The target is a Nudix hydrolase domain-containing protein from Flavobacteriaceae.

Target sequence: MYTIFINEIPIYLTDNLENESKNHFFHKDNVTIEFVLSQTKSGVCSELYLYHSDLKQLWTEFKWYFRVVKAAGGLVKNIKGETLFIYRQDKWDLPKGKIEKGESKKVAAIREVQEECGIGKVVIKKKLPKTYHVFNYKGREVLKITHWYLMKTEYKGELVPQVEEGITDVVFKNSEETKKALENTYENIRITLQNIE

Starting nanobody, numbered sequentially along the chain: QVQLVESGGGSVQPGGSLRLSCVVSGYTGKNRNVGWFRQVPGKGLEWVSGIDIEDGETYYADSVKGRFTISQDNAKNTVYLQMNSLKPEDTAMYYCAAVIFGTGTGSNKEYWGKGTQVTVSS

A model of the two together, with the target as the first chain:
């Protein structure tokens, strides 16, 4: 199953019929992707299901509907077990950015963490599940596919927000502070933090 | 009015080749994806291949990868699908489709051609 967030509304791409009684359950053979997405703009929908028996085919067609942008980022833990957060657009987020031409996902994840946070050495420990969301970029609806990595750091120096990217704060948060930050974040960030349990 | 017109369909023996064309009229910008779908009677549409007109990036379904090649000629506002090593299971109605990406607050819009038949039989 693929979960894509559009305006913080989850769209579930699925190959099973467990949820077919839900109010916004659509069979791909009966609707266009344009129609399904129009339901996210009505304001009455909290979730959508798009069903096809071949999930790979459904996912490939869904991606084709958008310009795809690939990004990479990090869930960074320090030696105290605190999590590195950025503040941008009045929300807490994890450091991430676009993968550049010829750049591997891991290299991009490390580079974006270092650029956005002014942090020193970080070490990738494992890959986390990808996240998916649609946003408007330079006048287009784009599908962002974000590759996440769990990272560790022993860095103790100053953190420096990358202000040209609209980042106004960068901070390590303990467990209680993290719970508070998750009250003002994106659903994909909540999912990513849950995946490390 | 955006219109898509397919051509190049026909009958061929297994192992043969065909080249499909999709001519787009009513829009000449690069802010779009163009792709090919196919449908066997009584089954749903299957996505085959796509191209981002702006950056030239190409995409293929696993069932056709290595055998089919999508390409563009922007001077003619045309997208091609070169189909090599054709198999009986490639028999279908082939549709050209485009998504013109929205600008500002606008939504993406899908446009479809009427299709061209490809038949692979001995």
């Amino acid at each position: 199953m693929y979960t894509i967030f559009i305006n913080e509304i989850p769209i579930y791409l699925t190959d099973n019929l467990e949820n077919e009684s839900k109010n916004h359950f659509f069979h791909k053979d009966n609707v266009t992707i344009e129609f399904v997405l129009s339901q996210t703009k009505s304001g009455v929908c909290s979730e959508l299901y798009l069903y096809h028996s071949d999930l790979k085919q459904l996912w490939t067609e869904f991606k084709w509907y958008f310009r795809v942008v690939k990004a990479a980022g990090g869930l960074v833990k320090n030696i105290k077990g605190e999590t590195l957060f950025i503040y941008r657009q009045d929300k807490w987020d994890l450091p991430k950015g676009k993968i550049e031409k010829g750049e591997s996902k891991k290299v991009a994840a490390i580079r974006e963490v270092q650029e956005e946070c002014g942090i020193g050495k970080v070490v990738i420990k494992k890959k986390l599940p990808k996240t998916y969301h649609v946003f408007n970029y330079k006048g287009r609806e784009v599908l962002k596919i974000t590759h996440w990595y769990l990272m560790k750091t022993e860095y103790k120096g100053e953190l420096v927000p990358q202000v040209e990217e609209g980042i106004t704060d960068v901070v390590f948060k303990n467990s209680e502070e993290t719970k508070k930050a998750l009250e003002n974040t994106y659903e994909n960030i909540r999912i990513t933090l849950q995946n490390i349990e | 009015q955006v219109q898509l017109v397919e051509s190049g369909g026909g009958s061929v023996q297994p192992g043969g080749s065909l080249r499909l064309s999709c001519v787009v009229s009513g829009y000449t910008g690069k802010n779009r994806n163009v792709g090919w779908f196919r449908q066997v009677p009584g089954k749903g549409l299957e996505w085959v291949s796509g191209i981002d007109i702006e950056d030239g990036e190409t995409y293929y379904a696993d069932s056709v990868k290595g055998r089919f090649t999508i390409s563009q000629d922007n001077a003619k506002n045309t997208v091609y699908l070169q189909m090599n090593s054709l198999k009986p299971e490639d028999t279908a109605m082939y549709y050209c489709a485009a998504v013109i990406f929205g600008t500002g607050t606008g939504s993406n819009k899908e446009y479809w051609g009427k299709g061209t038949q490809v038949t692979v039989s001995s």

None of these binders has been made or tested, and all structures and binding effects are computed predictions.

Could G35->L/E54->L strengthen the nanobody's binding to the target? No, it is predicted to weaken binding greatly. In the starting design, E54 in CDR2 forms salt bridges with target R67 and R140, while G35 in CDR1 grazes target W64. The variant has no reliable modelled pose, so its contacts are unknown. Leucine cannot pair with the arginines and may be too large for position 35, so either replacement could be responsible.

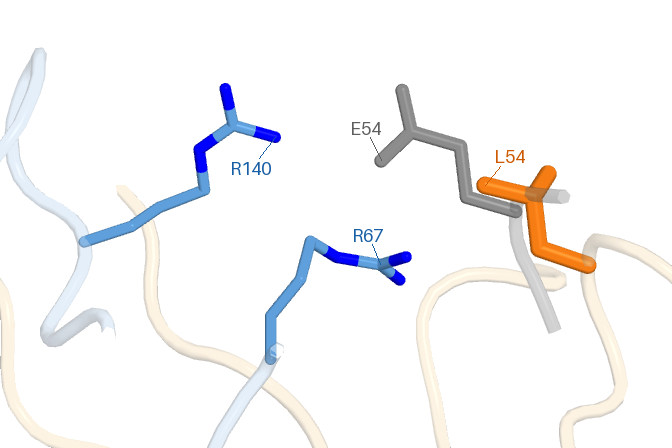
E54->L beside target R67 and R140, with the old side chain gray, the new one orange and target residues blue. These views use one predicted model apiece and draw its polar contacts as dashes; the discussion ignores those that don't recur across predictions.

Is there any binding benefit from N31->D/T105->S/S107->T/E110->L? Yes, a predicted benefit. In CDR1, N31 hydrogen-bonds to target R140, whereas D31 forms salt bridges with both R67 and R140. In CDR3, L110 gives up the glutamate's hydrogen bond to the backbone of target E34 but packs against E34, W64 and Y65. T107 keeps the hydrogen bond to target K41, and position 105 stays unengaged. Adding an acid near arginines and removing one near a glutamate both plausibly help, though neither is tested alone. All four replacements carry forward.

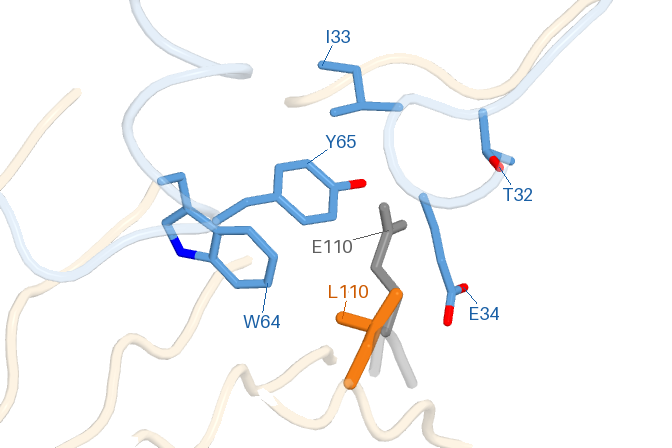
E110->L with target T32, I33, E34, W64 and Y65.

What does D55->S/F101->L do to affinity for the target? It raises the predicted affinity. F101 in CDR3 lies against target Y65, F66, R67 and R140, and the smaller leucine keeps all but Y65. Position 55 in CDR2 has no lasting contact before or after. Elsewhere, binder W47 and Y59 gain packing on target W64 while L110 loses it, so the interface may settle differently around the leucine. Both replacements join the running best.

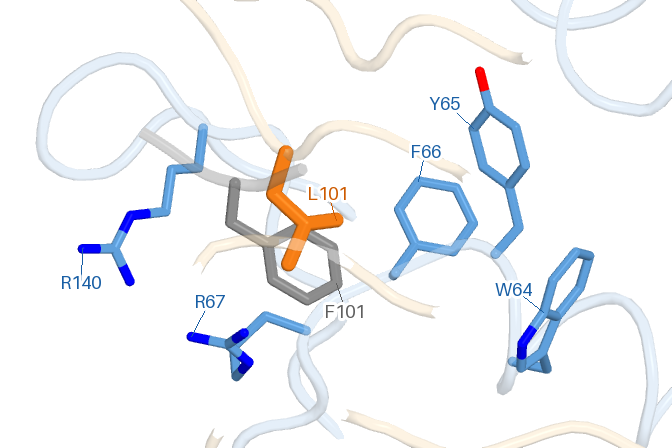
F101->L with target W64, Y65, F66, R67 and R140.

Which binds more strongly, D31->S/G35->F or the running best? The running best, by a wide predicted margin. Serine removes the charge that D31 offers target R67 and R140, and phenylalanine puts a ring where G35 only skims target W64. No trustworthy pose emerges. Both variants that enlarge G35 end this way, which suggests little room there, but both also remove an acid facing the arginines.

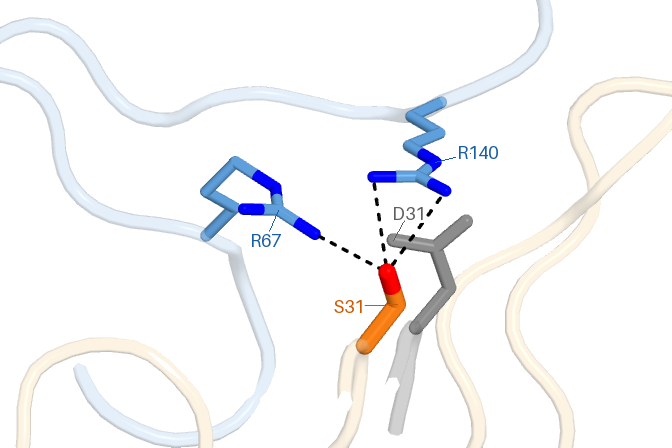
D31->S with target R67 and R140.

Could N33->I/D52->Y/Y59->L/G102->N tighten binding? No, it is expected to loosen binding considerably. N33 in CDR1 hydrogen-bonds to the backbone of target W64 and F66, which isoleucine can only pack against. In CDR2, Y52 trades the salt bridge to target R67 for hydrogen bonds to the backbone of K63 and F66, and L59 loses the tyrosine's contact with target K63. N102 in CDR3 has no lasting contact. The lost polar pairings at 33 and 52 are plausible causes.

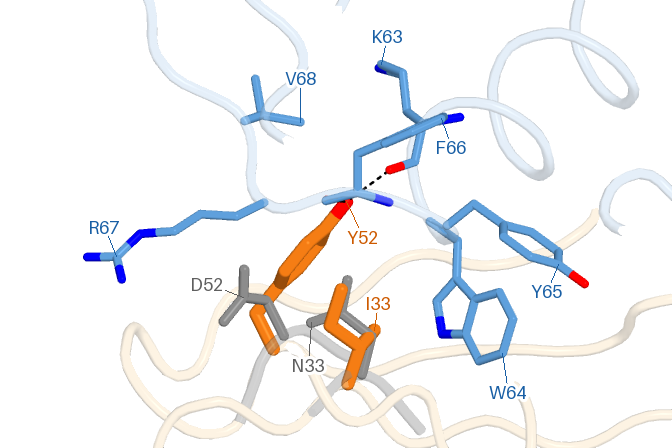
N33->I and D52->Y with target K63, W64, Y65, F66, R67 and V68.

Does D52->N/I53->V/S105->T/T107->S bring any binding benefit? None; it is a predicted liability. Asparagine has nearly the shape of D52 but no charge, and it loses both the salt bridge and the packing with target R67. Positions 53 and 105 remain unengaged, and 107 stays at the fringe near target K41. Binder W47 also loses its backbone hydrogen bond to target Q57. The missing charge is the simplest explanation, though it is not isolated.

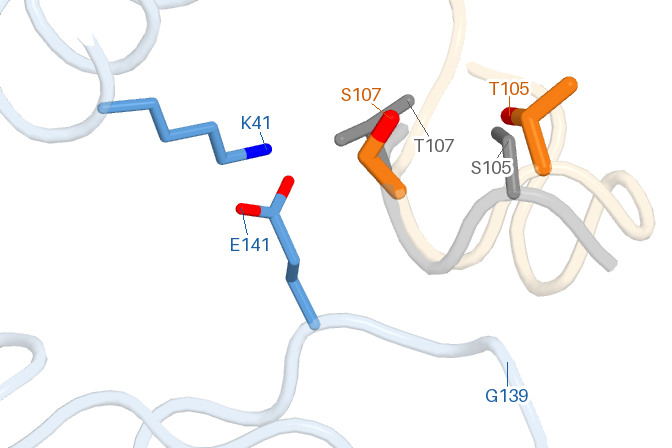
T107->S and S105->T with target K41, G139 and E141.

What happens to affinity with G50->Y/G106->L? Predicted affinity falls sharply. G50 in CDR2 just brushes target W64, whereas Y50 packs on T60 and W64. In CDR3, L106 loses the glycine's backbone hydrogen bond to target N136. Backbone hydrogen bonds from binder V34 to target W64 and from binder W47 to target Q57 also disappear. The tyrosine may wedge the surfaces apart, gaining contact at its neighbours' expense.

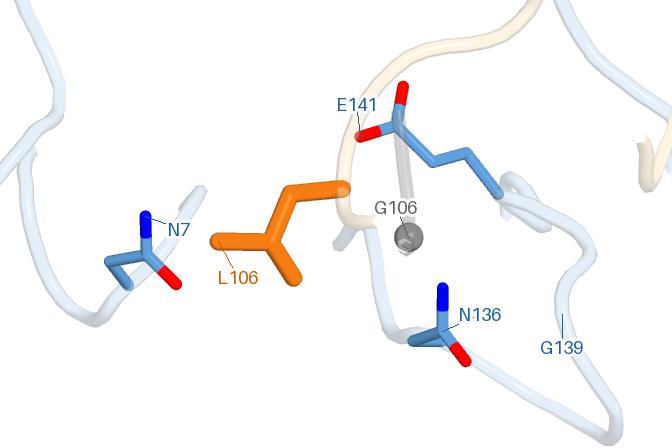
G106->L with target N7, N136, G139 and E141.

How does L101->F/G104->A rank against the running best? The running best is predicted to bind more strongly. F101 touches the same target residues as leucine, F66, R67 and R140, while A104 loses a faint contact with target G139. Binder G102 gains a backbone hydrogen bond to G139, but binder F37, E54 and Y59 each lose some packing. This fits the earlier hint that leucine suits position 101, although neither comparison changes that position alone.

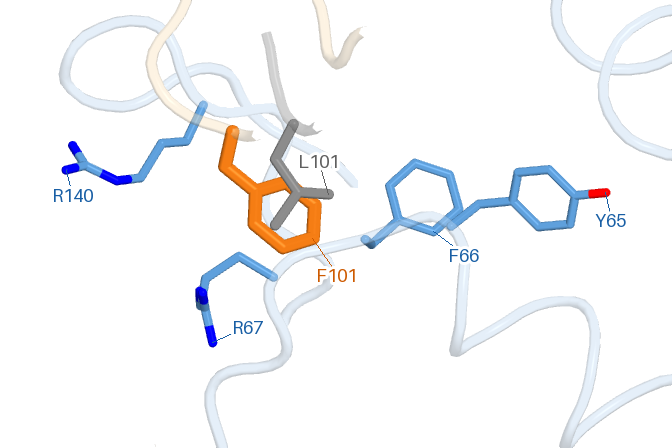
L101->F with target Y65, F66, R67 and R140.

Could D52->Q/L110->K boost binding? No, it is predicted to reduce binding. Q52 hydrogen-bonds to the backbone of target K63 and F66 instead of pairing with R67, and binder D31 loses its bridge to R67 too. K110 gains a salt bridge with target E34 but gives up the leucine's backbone hydrogen bond to E34 and its packing on target T32. The new charge pair apparently cannot make up for these losses.

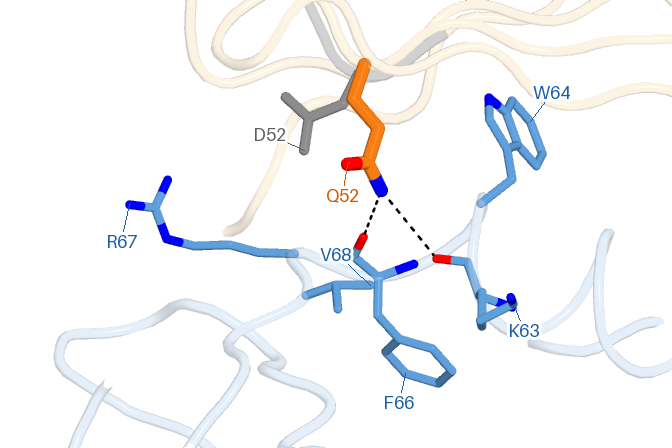
D52->Q with target K63, W64, F66, R67 and V68.

Is anything gained in binding from I51->N/E57->Y/T107->W/K109->R? No, the predicted cost is large. W107 packs on target I6, K41 and E141, where threonine sits only at the fringe. In CDR2, N51 still grazes target W64, and Y57 loses a marginal contact with target K70. R109 remains loosely near target E34 and Y65. Binder D52 loses its salt bridge to target R67, and binder Y59 its packing on W64. The bulky tryptophan may shift the pose, or the polar N51 may unsettle the nanobody's core.

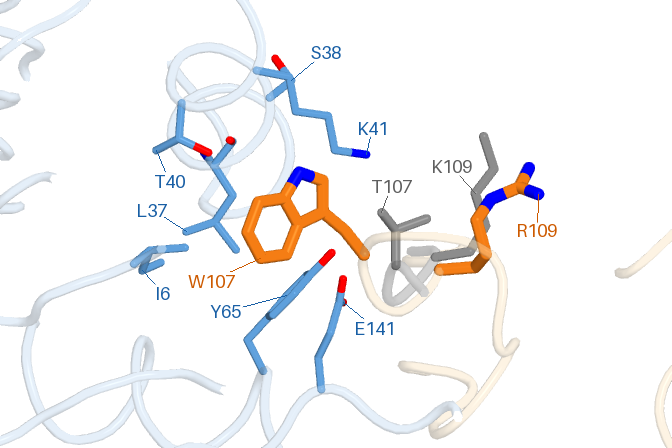
T107->W and K109->R with target I6, L37, S38, T40, K41, Y65 and E141.

What does R32->Y/K109->R do to affinity? It leaves predicted affinity about unchanged. Position 32 in CDR1 only skims target R67 with either side chain. R109 in CDR3 turns the lysine's loose approach to target E34 into a salt bridge, yet brings no evident gain, perhaps because exposed charges are already well satisfied by water. Neither replacement is kept.

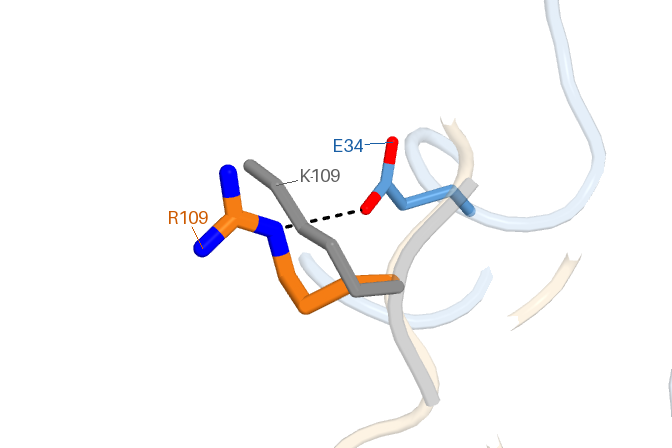
K109->R with target E34.

Which holds the target more tightly, A97->Q/L101->R or the running best? The running best is expected to, by far. R101 hydrogen-bonds to the backbone of target Y65, but loses the leucine's packing on F66 and R67 and brings a positive charge close to target R140. Q97 in CDR3 hardly touches target W64, much like the alanine, while binder V99 loses its packing there. Repulsion from R140 is a plausible cause, though crowding by the glutamine may contribute.

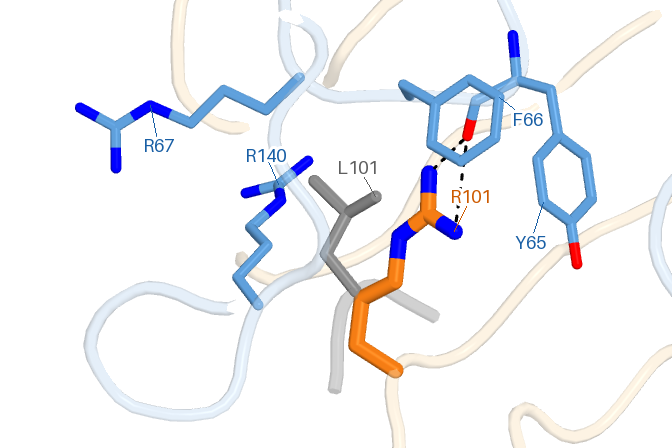
L101->R with target Y65, F66, R67 and R140.

Could G106->L/T107->G improve binding? No, modelled binding stays about level. L106 exchanges the glycine's backbone hydrogen bond to target N136 for one to target K41, and packs on that lysine. G107 remains peripheral. This stretch of CDR3 seems able to find another foothold, which points toward G50->Y in the earlier loss involving G106->L, although the new glycine may be what accommodates the leucine here. The running best is unchanged.

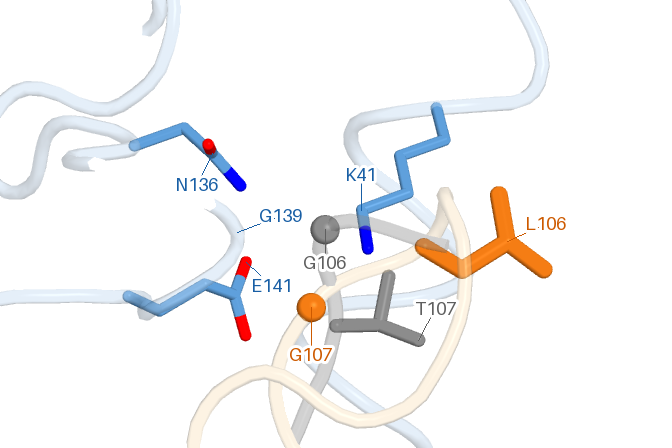
G106->L and T107->G with target K41, N136, G139 and E141.

Does binding benefit from N33->Q/N108->D? No, it is predicted to suffer. The longer Q33 keeps the hydrogen bond to the backbone of target F66 but loses the one to W64. N108 in CDR3 packs against and hydrogen-bonds with target Y65 and E141, and D108 abandons both for a salt bridge with target K41. Binder D31 also loses its salt bridges. Each asparagine seems well matched to the target backbone, and an acid at 108 may be repelled by E141.

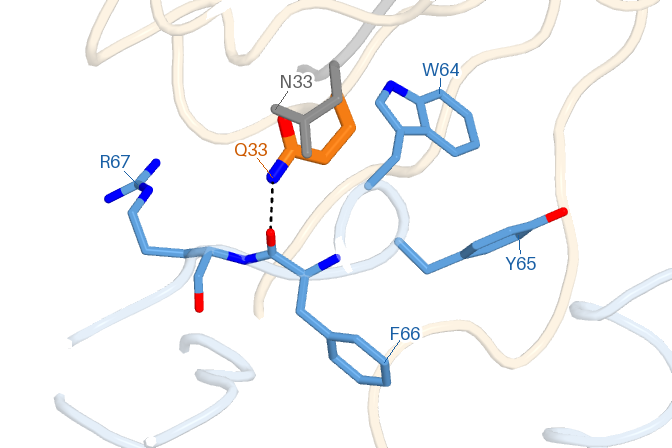
N33->Q with target W64, Y65, F66 and R67.

How does N33->V/Y59->E/N108->Y/L110->K affect affinity? It lowers predicted affinity steeply, and the variant cannot be placed on the target with confidence. The replacements remove both asparagines that bond to the target backbone. They also put charges where Y59 packs on target T60, K63 and W64, and where L110 packs on target T32 and E34. With so many anchors altered, no single one can be blamed.

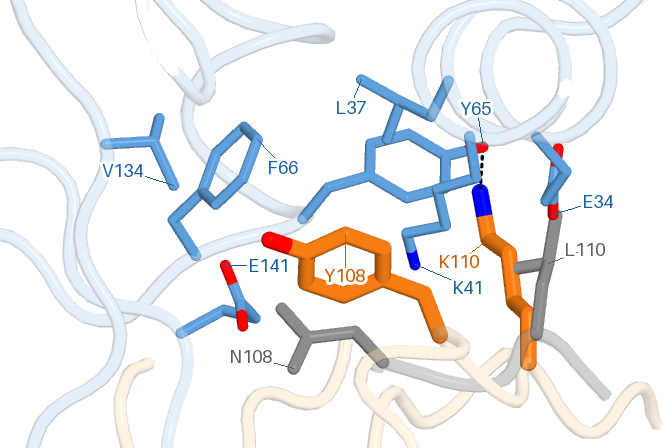
N108->Y and L110->K with target E34, L37, K41, Y65, F66, V134 and E141.

Where does N33->D/G50->S/V99->P/N108->V stand against the running best? It is predicted to bind far more weakly, with no dependable pose to inspect. Aspartate and valine lack the amide with which N33 and N108 donate hydrogen bonds to the target backbone. Proline could distort CDR3 where V99 packs on target W64 and Y65, and serine adds bulk at position 50, close to W64. Any of these could contribute.

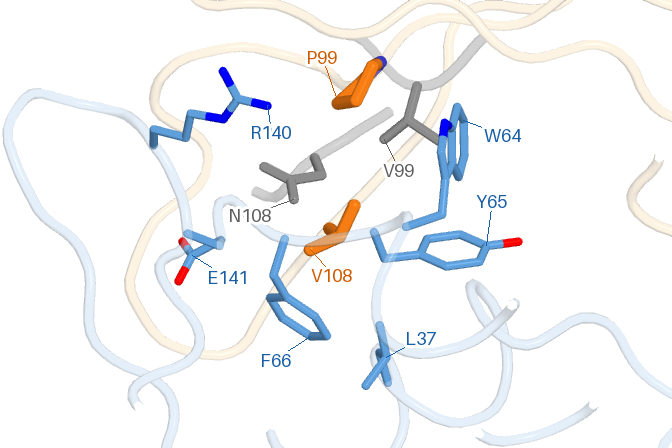
N108->V and V99->P with target L37, W64, Y65, F66, R140 and E141.

Could G102->N/G104->A strengthen binding? Yes, it is predicted to. Both CDR3 glycines graze target G139, yet neither new residue makes a lasting contact. Instead, binder N33 gains a hydrogen bond and D52 a salt bridge to target R140, and binder L101 packs on G139, while D31 loses its salt bridges. Replacing flexible glycines may favor a useful loop shape, but the contacts do not settle this. Each replacement also appears in a variant predicted to be weaker, so any benefit may depend on its partners. Both carry forward.

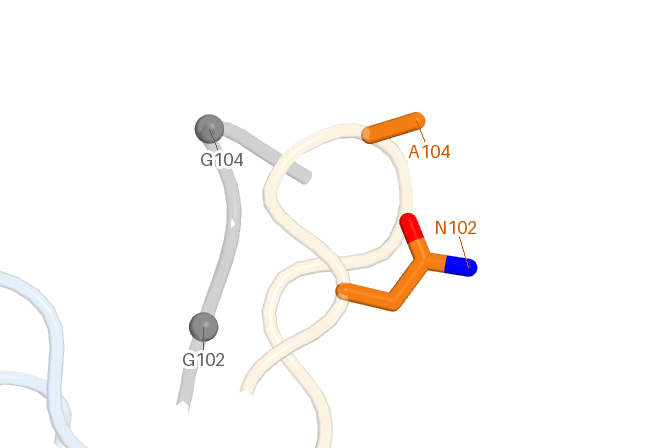
G102->N and G104->A, with the old binder laid onto the new pose and no target residue near enough to draw.

The best design overall carries N31->D/D55->S/F101->L/G102->N/G104->A/T105->S/S107->T/E110->L. It has a confidently modelled interface and is predicted to bind far better than the starting nanobody.

Final sequence: QVQLVESGGGSVQPGGSLRLSCVVSGYTGKDRNVGWFRQVPGKGLEWVSGIDIESGETYYADSVKGRFTISQDNAKNTVYLQMNSLKPEDTAMYYCAAVILNTASGTNKLYWGKGTQVTVSS

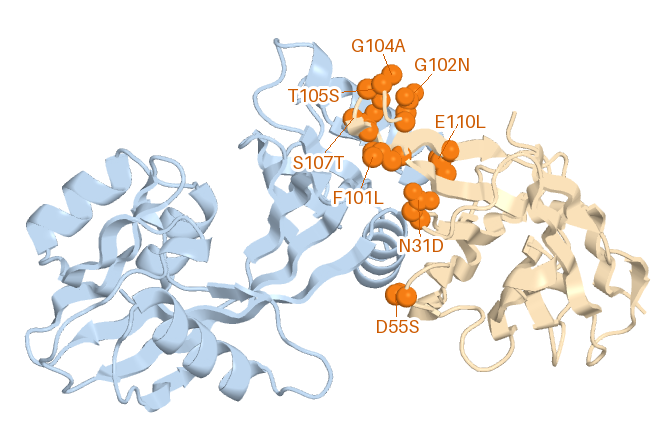
The whole final complex, with the target pale blue, the binder pale orange and side chains that differ from the start as orange spheres.

The predictions favor a binder that surrounds target W64 and Y65 with aromatic and aliphatic side chains, here F37, W47, Y59, V99 and L110. They favor asparagine at binder position 33, bonding to the backbone of target W64 and F66, and at 108, engaging target Y65 and E141. Target R67 and R140 are best met by acids, with binder D52 and E54 supplying the final salt bridges, and by a compact, uncharged side chain such as leucine at 101. Binder D31 comes with an improvement, but its salt bridges do not persist. At the edges, binder D62 pairs with target K56, and the CDR3 backbone at 106 can bond to target N136, though that position tolerates change in at least one setting.

The predictions argue against enlarging binder G35 or G50, removing the charge at 52, replacing either anchoring asparagine, or placing a positive charge beside target R140. These preferences are inferred from combined replacements. Across them, extra packing or a new salt bridge brings no predicted gain when the established contacts around target W64 and the arginines are lost without a substitute.